How does a binder grip a surface where acidic and basic side chains crowd around a few hydrocarbon groups? Charges offer salt bridges but also repulsion, and any polar group that gives up water needs a new partner. That is the problem at this site on a Roadblock/LAMTOR2 domain-containing protein from Malassezia.

Target sequence: MASAVPRPGEAPDEAVQILAHLTQHRQVRGCVTLTTDGRVLWSGGAAFVAGEGEATDALERVVQFVRDMLDVVTRHVDEVEADDELSLLRVRTKKYELLVTPSQKYVLVVMQEPGSG

The starting binder, a nanobody: QVQLQESGGGLVQPGGSLRLSCAASGFTISGYDMGWFRQAPGKEREFVAASYSRNGYTNYADSVKGRFTISTDNAKNTVYLQMNSLNSGDTAVYYCAARVPRLGLKIRPDNVDYWGQGTQVTVSS

Folding the sequences together gives this model.
Amino acid sequence: MASAVPRPGEAPDEAVQILAHLTQHRQVRGCVTLTTDGRVLWSGGAAFVAGEGEATDALERVVQFVRDMLDVVTRHVDEVEADDELSLLRVRTKKYELLVTPSQKYVLVVMQEPGSG
Amino acid sequence: QVQLQESGGGLVQPGGSLRLSCAASGFTISGYDMGWFRQAPGKEREFVAASYSRNGYTNYADSVKGRFTISTDNAKNTVYLQMNSLNSGDTAVYYCAARVPRLGLKIRPDNVDYWGQGTQVTVSS
Repeated sequence: MASAVPRPGEAPDEAVQILAHLTQHRQVRGCVTLTTDGRVLWSGGAAFVAGEGEATDALERVVQFVRDMLDVVTRHVDEVEADDELSLLRVRTKKYELLVTPSQKYVLVVMQEPGSG
Repeated sequence: QVQLQESGGGLVQPGGSLRLSCAASGFTISGYDMGWFRQAPGKEREFVAASYSRNGYTNYADSVKGRFTISTDNAKNTVYLQMNSLNSGDTAVYYCAARVPRLGLKIRPDNVDYWGQGTQVTVSS
């Protein structure tokens, strides 16, 4: 078996590769993979591509919003029904929709057109 | 080598107090989510309290809220569980738990990375 050395700019994890494919869909503006402690591992898609520096600022604003939402939701989700846990956080605004999936390995974030599903 | 060693358990009267300690070695607790679980005979291990490293948030099982307090001392690399107003339902083996942070997920037995060996707490008249 050949040694797998990741190429520059390409993530070897299967989940990140699935997210990279998702950025090719016309309804998806961008995707972010965060480490479990909330640091950016990978980002892609038009919403997060640097153009005059604003796309970089957009990435950080989305990531900070996701971190803050997860902190708040995690604190309170089991106050509605005991022993519950967040599986999907969906935020739909007039301009965009975020789908946030925490998991054991990553936090997966999809930014898409509002009402795409 | 990672180790968690609990201490401070024992026999106590109803209404009494105990403080459990969990000394960690092989890692620094400030970078980890820390928790306490307990297991009574014939029951599954259940959540008691957690301290989340990212934001200092603490969380408690409903059955202990207001009576138990989790705290940390980073200089001693130790996490504590102060248990007040103890009752017979608190009788169990108490386990210290540690995990790497997992944003959006509460600490559960299936996402704990390290367990201590446990310390017995017995509440009886």

Numbering runs sequentially along each chain, not by an antibody scheme. All structures and binding effects here come from computation, not experiment. Each candidate makes one mutation in the running best, initially the starting nanobody, and is compared with it.

How is binding affected by mutating tyrosine 57 to glutamate?

Prediction: Negatively. In the binder's CDR2 loop, Tyr57 lies against target Arg75 and hydrogen-bonds to its backbone. Glutamate might pair with that arginine, yet no reliable complex emerges. Perhaps the nearby target acids Asp78 and Glu79 repel it.

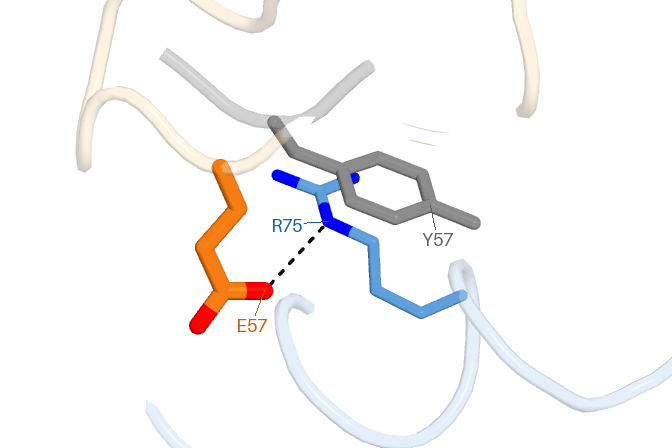
Tyrosine 57 to glutamate beside target Arg75, with the old side chain gray, the new one orange and target residues blue. Here and below, any dashes link polar atoms that lie close in one sampled model; only those that persist from model to model count as bonds in the text.

Is complex formation favoured or disfavoured by leucine 103 to tryptophan?

Prediction: Neither, so the running best stays. Leu103, in CDR3, rests on target Arg67 and Leu70 and forms a backbone hydrogen bond with Thr36. With tryptophan the binder shifts: the new residue touches target Thr36, Leu70, Thr74, Pro102 and Val107 and hydrogen-bonds to Glu85, Leu86 and Ser103. Gains and losses, including binder Arg54's salt bridge to target Asp71, seem to cancel.

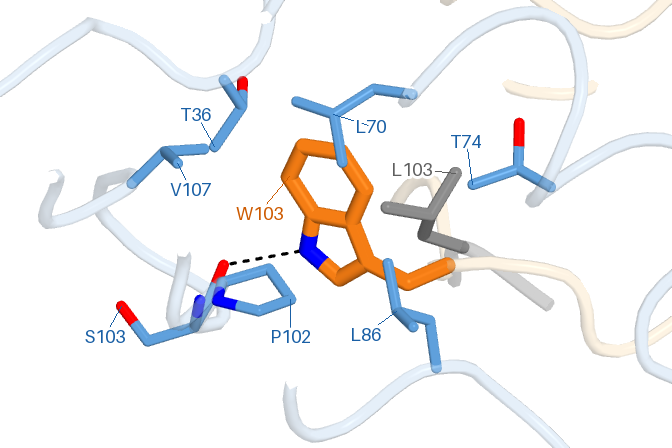
Leucine 103 to tryptophan near target Thr36, Leu70 and Pro102, with the old binder laid onto the new pose.

If the binder carried leucine 103 to arginine, would binding get stronger?

Prediction: No, it would weaken, and the binder's placement becomes uncertain. Arginine probably brings an unwelcome positive charge to where leucine meets target Leu70 and Arg67.

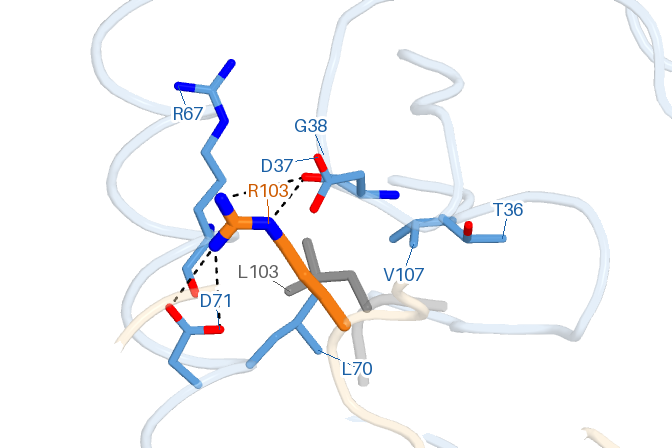
Leucine 103 to arginine among target Thr36, Arg67 and Leu70.

What does glycine 104 to tryptophan do to binding?

Prediction: It harms it. The backbone of binder Gly104, in CDR3, hydrogen-bonds to target Thr74. Tryptophan yields no trustworthy structure, possibly because so close an approach leaves little room for a side chain.

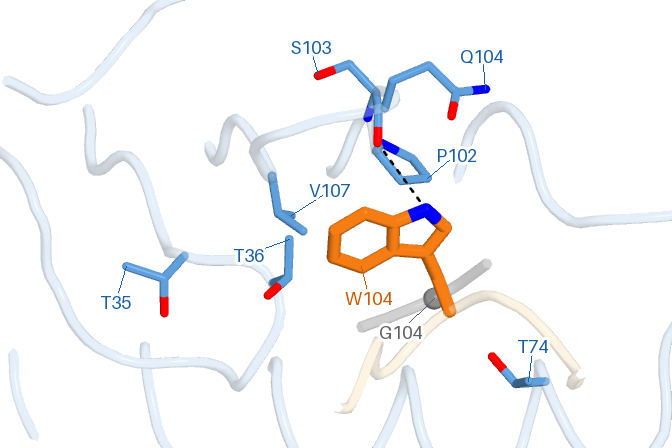
Glycine 104 to tryptophan near target Thr36, Thr74 and Pro102.

Does glycine 104 to lysine favour or disfavour the complex?

Prediction: It strongly disfavours it, leaving no dependable binding mode. Even a flexible side chain may disrupt the backbone's approach to target Thr74, and burying lysine's charge could add to the cost.

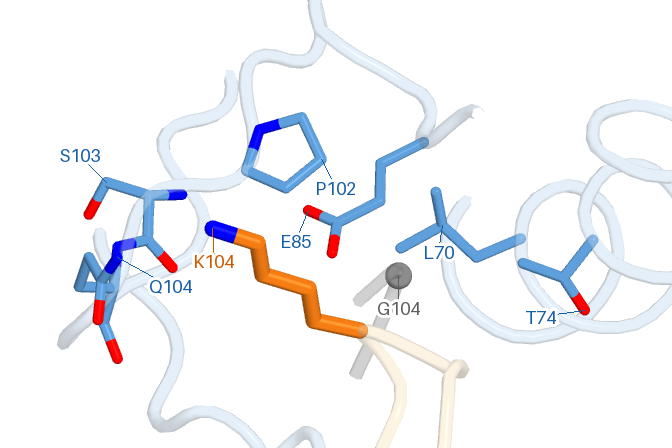
Glycine 104 to lysine near target Leu70, Thr74 and Glu85.

Would arginine 54 to lysine strengthen binding?

Prediction: No, it would weaken instead. Binder Arg54, in CDR2, forms a salt bridge with target Asp71 but also presses against the like-charged Arg67. Lysine cannot be placed with confidence; it plausibly keeps the repulsion while losing arginine's flat packing surface.

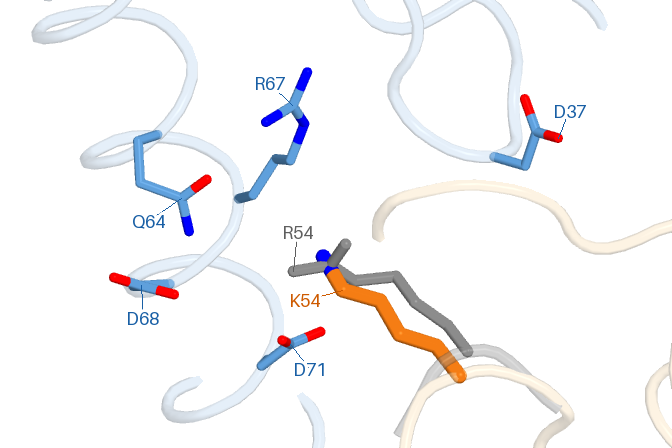
Arginine 54 to lysine near target Arg67 and Asp71, with the variant laid onto the earlier pose.

How is binding affected by arginine 102 to valine?

Prediction: Negatively. Binder Arg102, in CDR3, lies along target Thr36 and Gln104, hydrogen-bonding to the glutamine's side chain and backbone. Valine's short hydrocarbon side chain cannot make those bonds, which may explain why the complex is poorly defined.

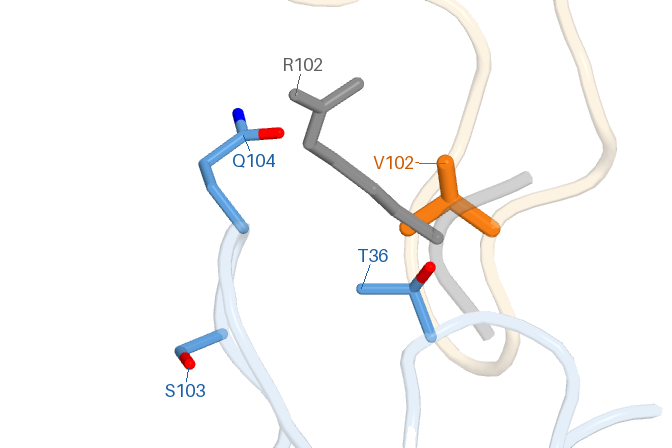
Arginine 102 to valine beside target Thr36 and Gln104.

Is complex formation favoured or disfavoured by leucine 105 to glutamine?

Prediction: Disfavoured. Binder Leu105, also in CDR3, nestles against target Glu85, Pro102, Ser103 and Gln104. Glutamine gives no convincing arrangement, suggesting that this spot, despite its polar residues, suits a nonpolar side chain.

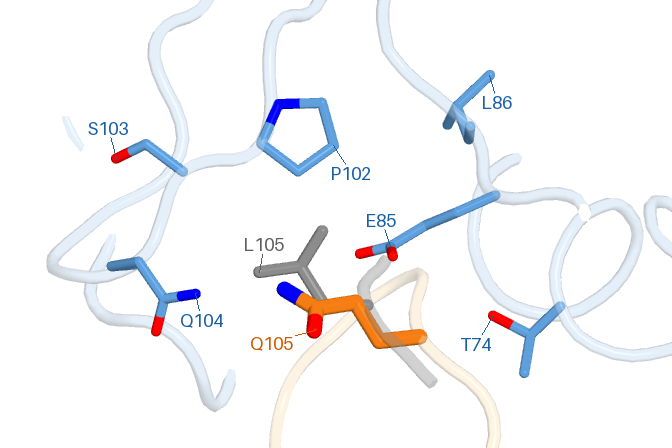
Leucine 105 to glutamine near target Glu85, Pro102 and Gln104.

If the binder carried leucine 103 to phenylalanine, would it bind more tightly?

Prediction: No, more weakly, with no settled position on the target. The rigid ring may fit poorly against target Arg67 and Leu70. Size alone is no explanation, since the larger tryptophan finds an alternative fit.

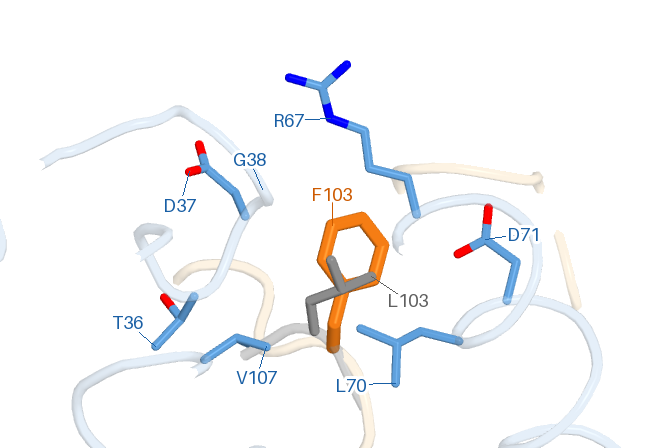
Leucine 103 to phenylalanine among target Thr36, Arg67 and Leu70.

How does binding respond to leucine 105 to aspartate?

Prediction: It suffers, and the model is inconclusive about where the binder sits. Aspartate likely sacrifices leucine's nonpolar contact with target Pro102 while putting negative charge near Glu85.

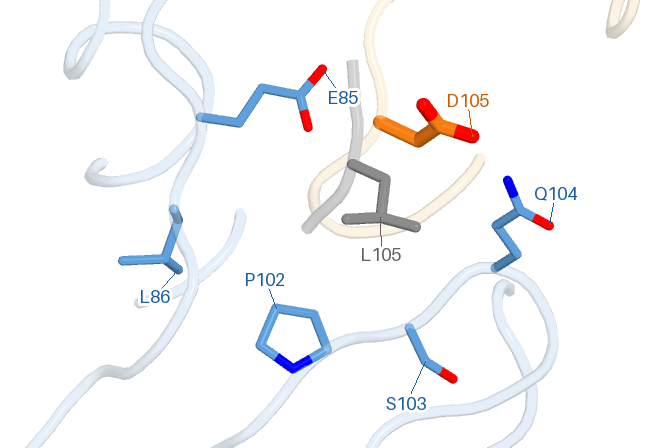
Leucine 105 to aspartate near target Glu85 and Pro102.

Is the complex favoured or disfavoured by glycine 104 to isoleucine?

Prediction: Disfavoured, again without a reliable structure. Aromatic, charged and branched replacements all lose ground, so the contact with target Thr74 probably depends on glycine's small size or backbone freedom.

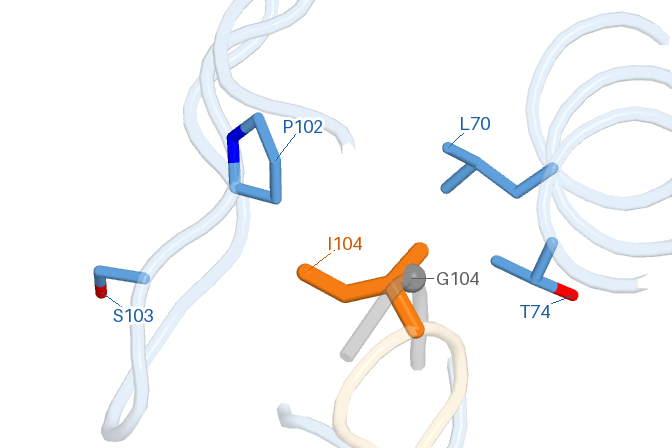
Glycine 104 to isoleucine near target Leu70, Thr74 and Pro102.

Would arginine 102 to glycine make binding stronger?

Prediction: No, weaker, and the docking is uncertain. Glycine removes the side chain that reaches target Thr36 and Gln104, and may also loosen the loop.

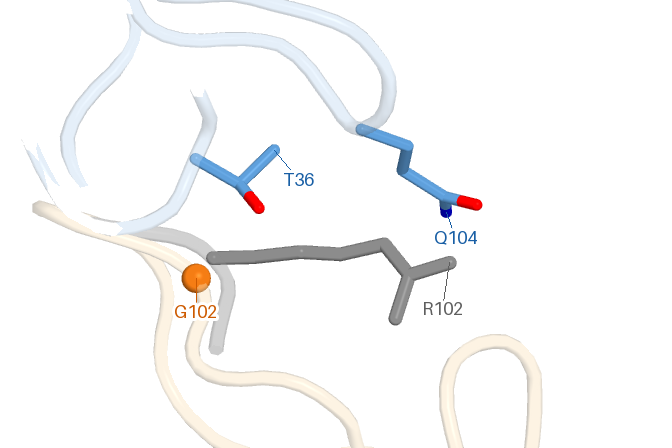
Arginine 102 to glycine beside target Thr36 and Gln104.

How is binding affected by arginine 102 to alanine?

Prediction: Negatively, with no clear binding mode. Alanine is less flexible than glycine yet also loses, so the likely common cause is the missing reach and hydrogen bonding to target Gln104.

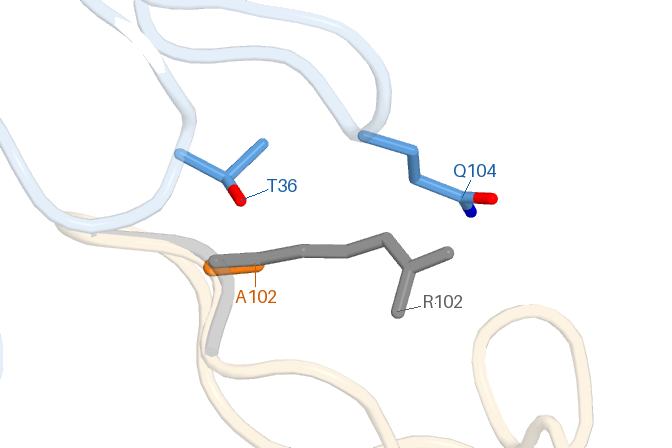
Arginine 102 to alanine beside target Thr36 and Gln104.

Is complex formation favoured or disfavoured by arginine 54 to tyrosine?

Prediction: Favoured, and this candidate becomes the running best. Binder Tyr54 gives up the salt bridge to target Asp71 but still lies against Arg67 and Asp71, and adds hydrogen bonds to Gln64 and Asp68. Unlike lysine, it offers a flat, neutral face to Arg67, presumably relieving repulsion while preserving packing.

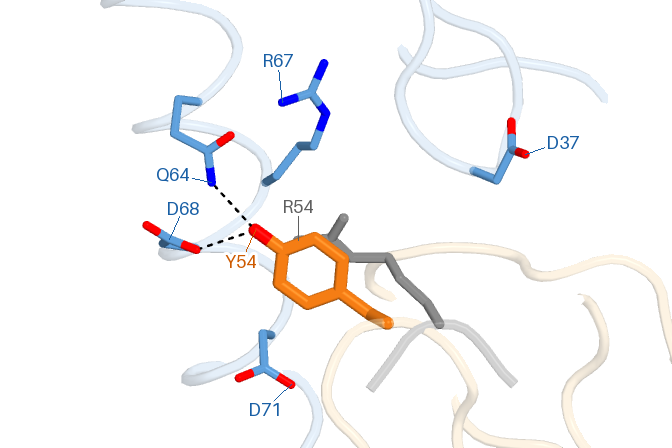
Arginine 54 to tyrosine among target Gln64, Arg67, Asp68 and Asp71.

If the binder also carried asparagine 55 to serine, would binding get stronger?

Prediction: Yes, it would, and Ser55 joins Tyr54 in the running best. At this CDR2 position, asparagine and serine both hydrogen-bond to target Asp71 and Arg75, so the contacts leave the gain unexplained.

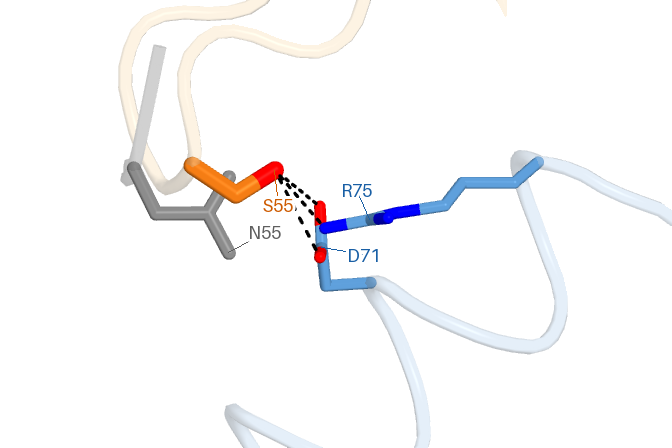
Asparagine 55 to serine beside target Asp71 and Arg75.

What does leucine 105 to tryptophan do to binding?

Prediction: It weakens it greatly, so leucine stays. Tryptophan still touches target Glu85, Pro102 and Ser103 but not Gln104, and binder Arg102 loses a hydrogen bond to that glutamine. Binder Tyr52 gains contact with target Thr74, evidently too little to compensate. The bulky ring seems to disturb its neighbours' fit.

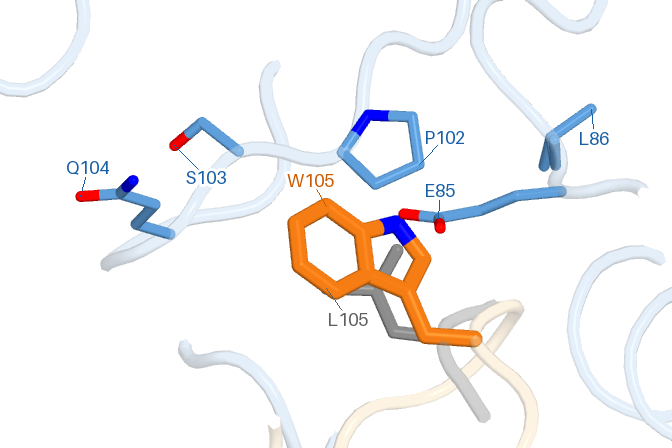
Leucine 105 to tryptophan near target Glu85, Pro102 and Gln104.

Does tyrosine 57 to glycine favour or disfavour the complex?

Prediction: It favours it, and the mutation is kept. Glycine only grazes target Arg75, but binder Asn59 takes over the hydrogen bond to its backbone, and binder Tyr52 settles against Thr74 and Arg75. Binder Ser55 loses its bond to Arg75, and Pro101 its backbone bond to target Asp37. Removing the ring apparently lets neighbours close in, which suggests that glutamate's trouble is its own charge or bulk rather than the missing tyrosine.

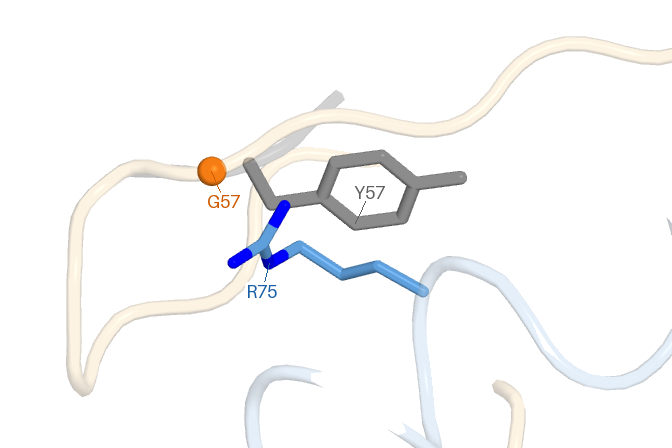
Tyrosine 57 to glycine beside target Arg75.

The best design overall combines arginine 54 to tyrosine, asparagine 55 to serine and tyrosine 57 to glycine. It is predicted to bind far better than the start, with a confidently modelled interface.

Final sequence: QVQLQESGGGLVQPGGSLRLSCAASGFTISGYDMGWFRQAPGKEREFVAASYSYSGGTNYADSVKGRFTISTDNAKNTVYLQMNSLNSGDTAVYYCAARVPRLGLKIRPDNVDYWGQGTQVTVSS

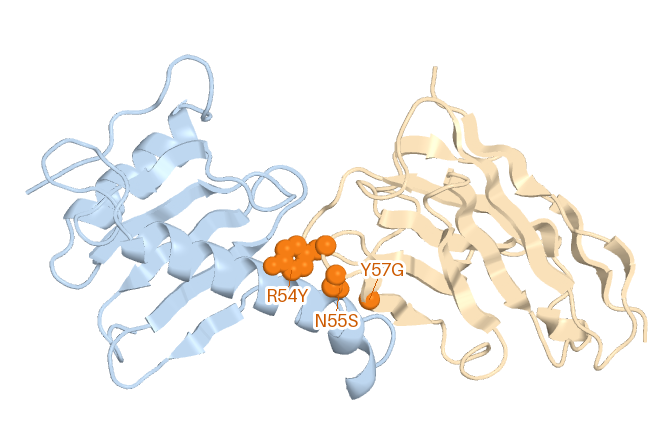
The whole final complex, with the target pale blue, the binder pale orange and the side chains that differ from the start as orange spheres.

What, then, does this target want? In CDR3, the predictions favour the original residues: long, hydrogen-bonding Arg102 for target Gln104, nonpolar Leu103 against Arg67 and Leu70, Gly104 beside Thr74, and moderately sized Leu105 against Pro102. The backbones of binder Pro101 and Leu103 hold target Thr36. Binder Lys65, Lys106 and Arg108 form salt bridges with target Glu79, Asp78 and Glu85 respectively, though no candidate tests their worth.

In CDR2, the predictions favour a neutral, hydrogen-bonding ring at 54 against target Arg67, a small hydroxyl side chain at 55 for Asp71, and glycine at 57, with binder Tyr52 and Asn59 meeting target Arg75.

They argue against positive charge at binder positions 54 and 103, glutamate at 57, shortening Arg102, adding a side chain at 104, and polar or bulky residues at 105. At 103, phenylalanine loses and tryptophan only breaks even.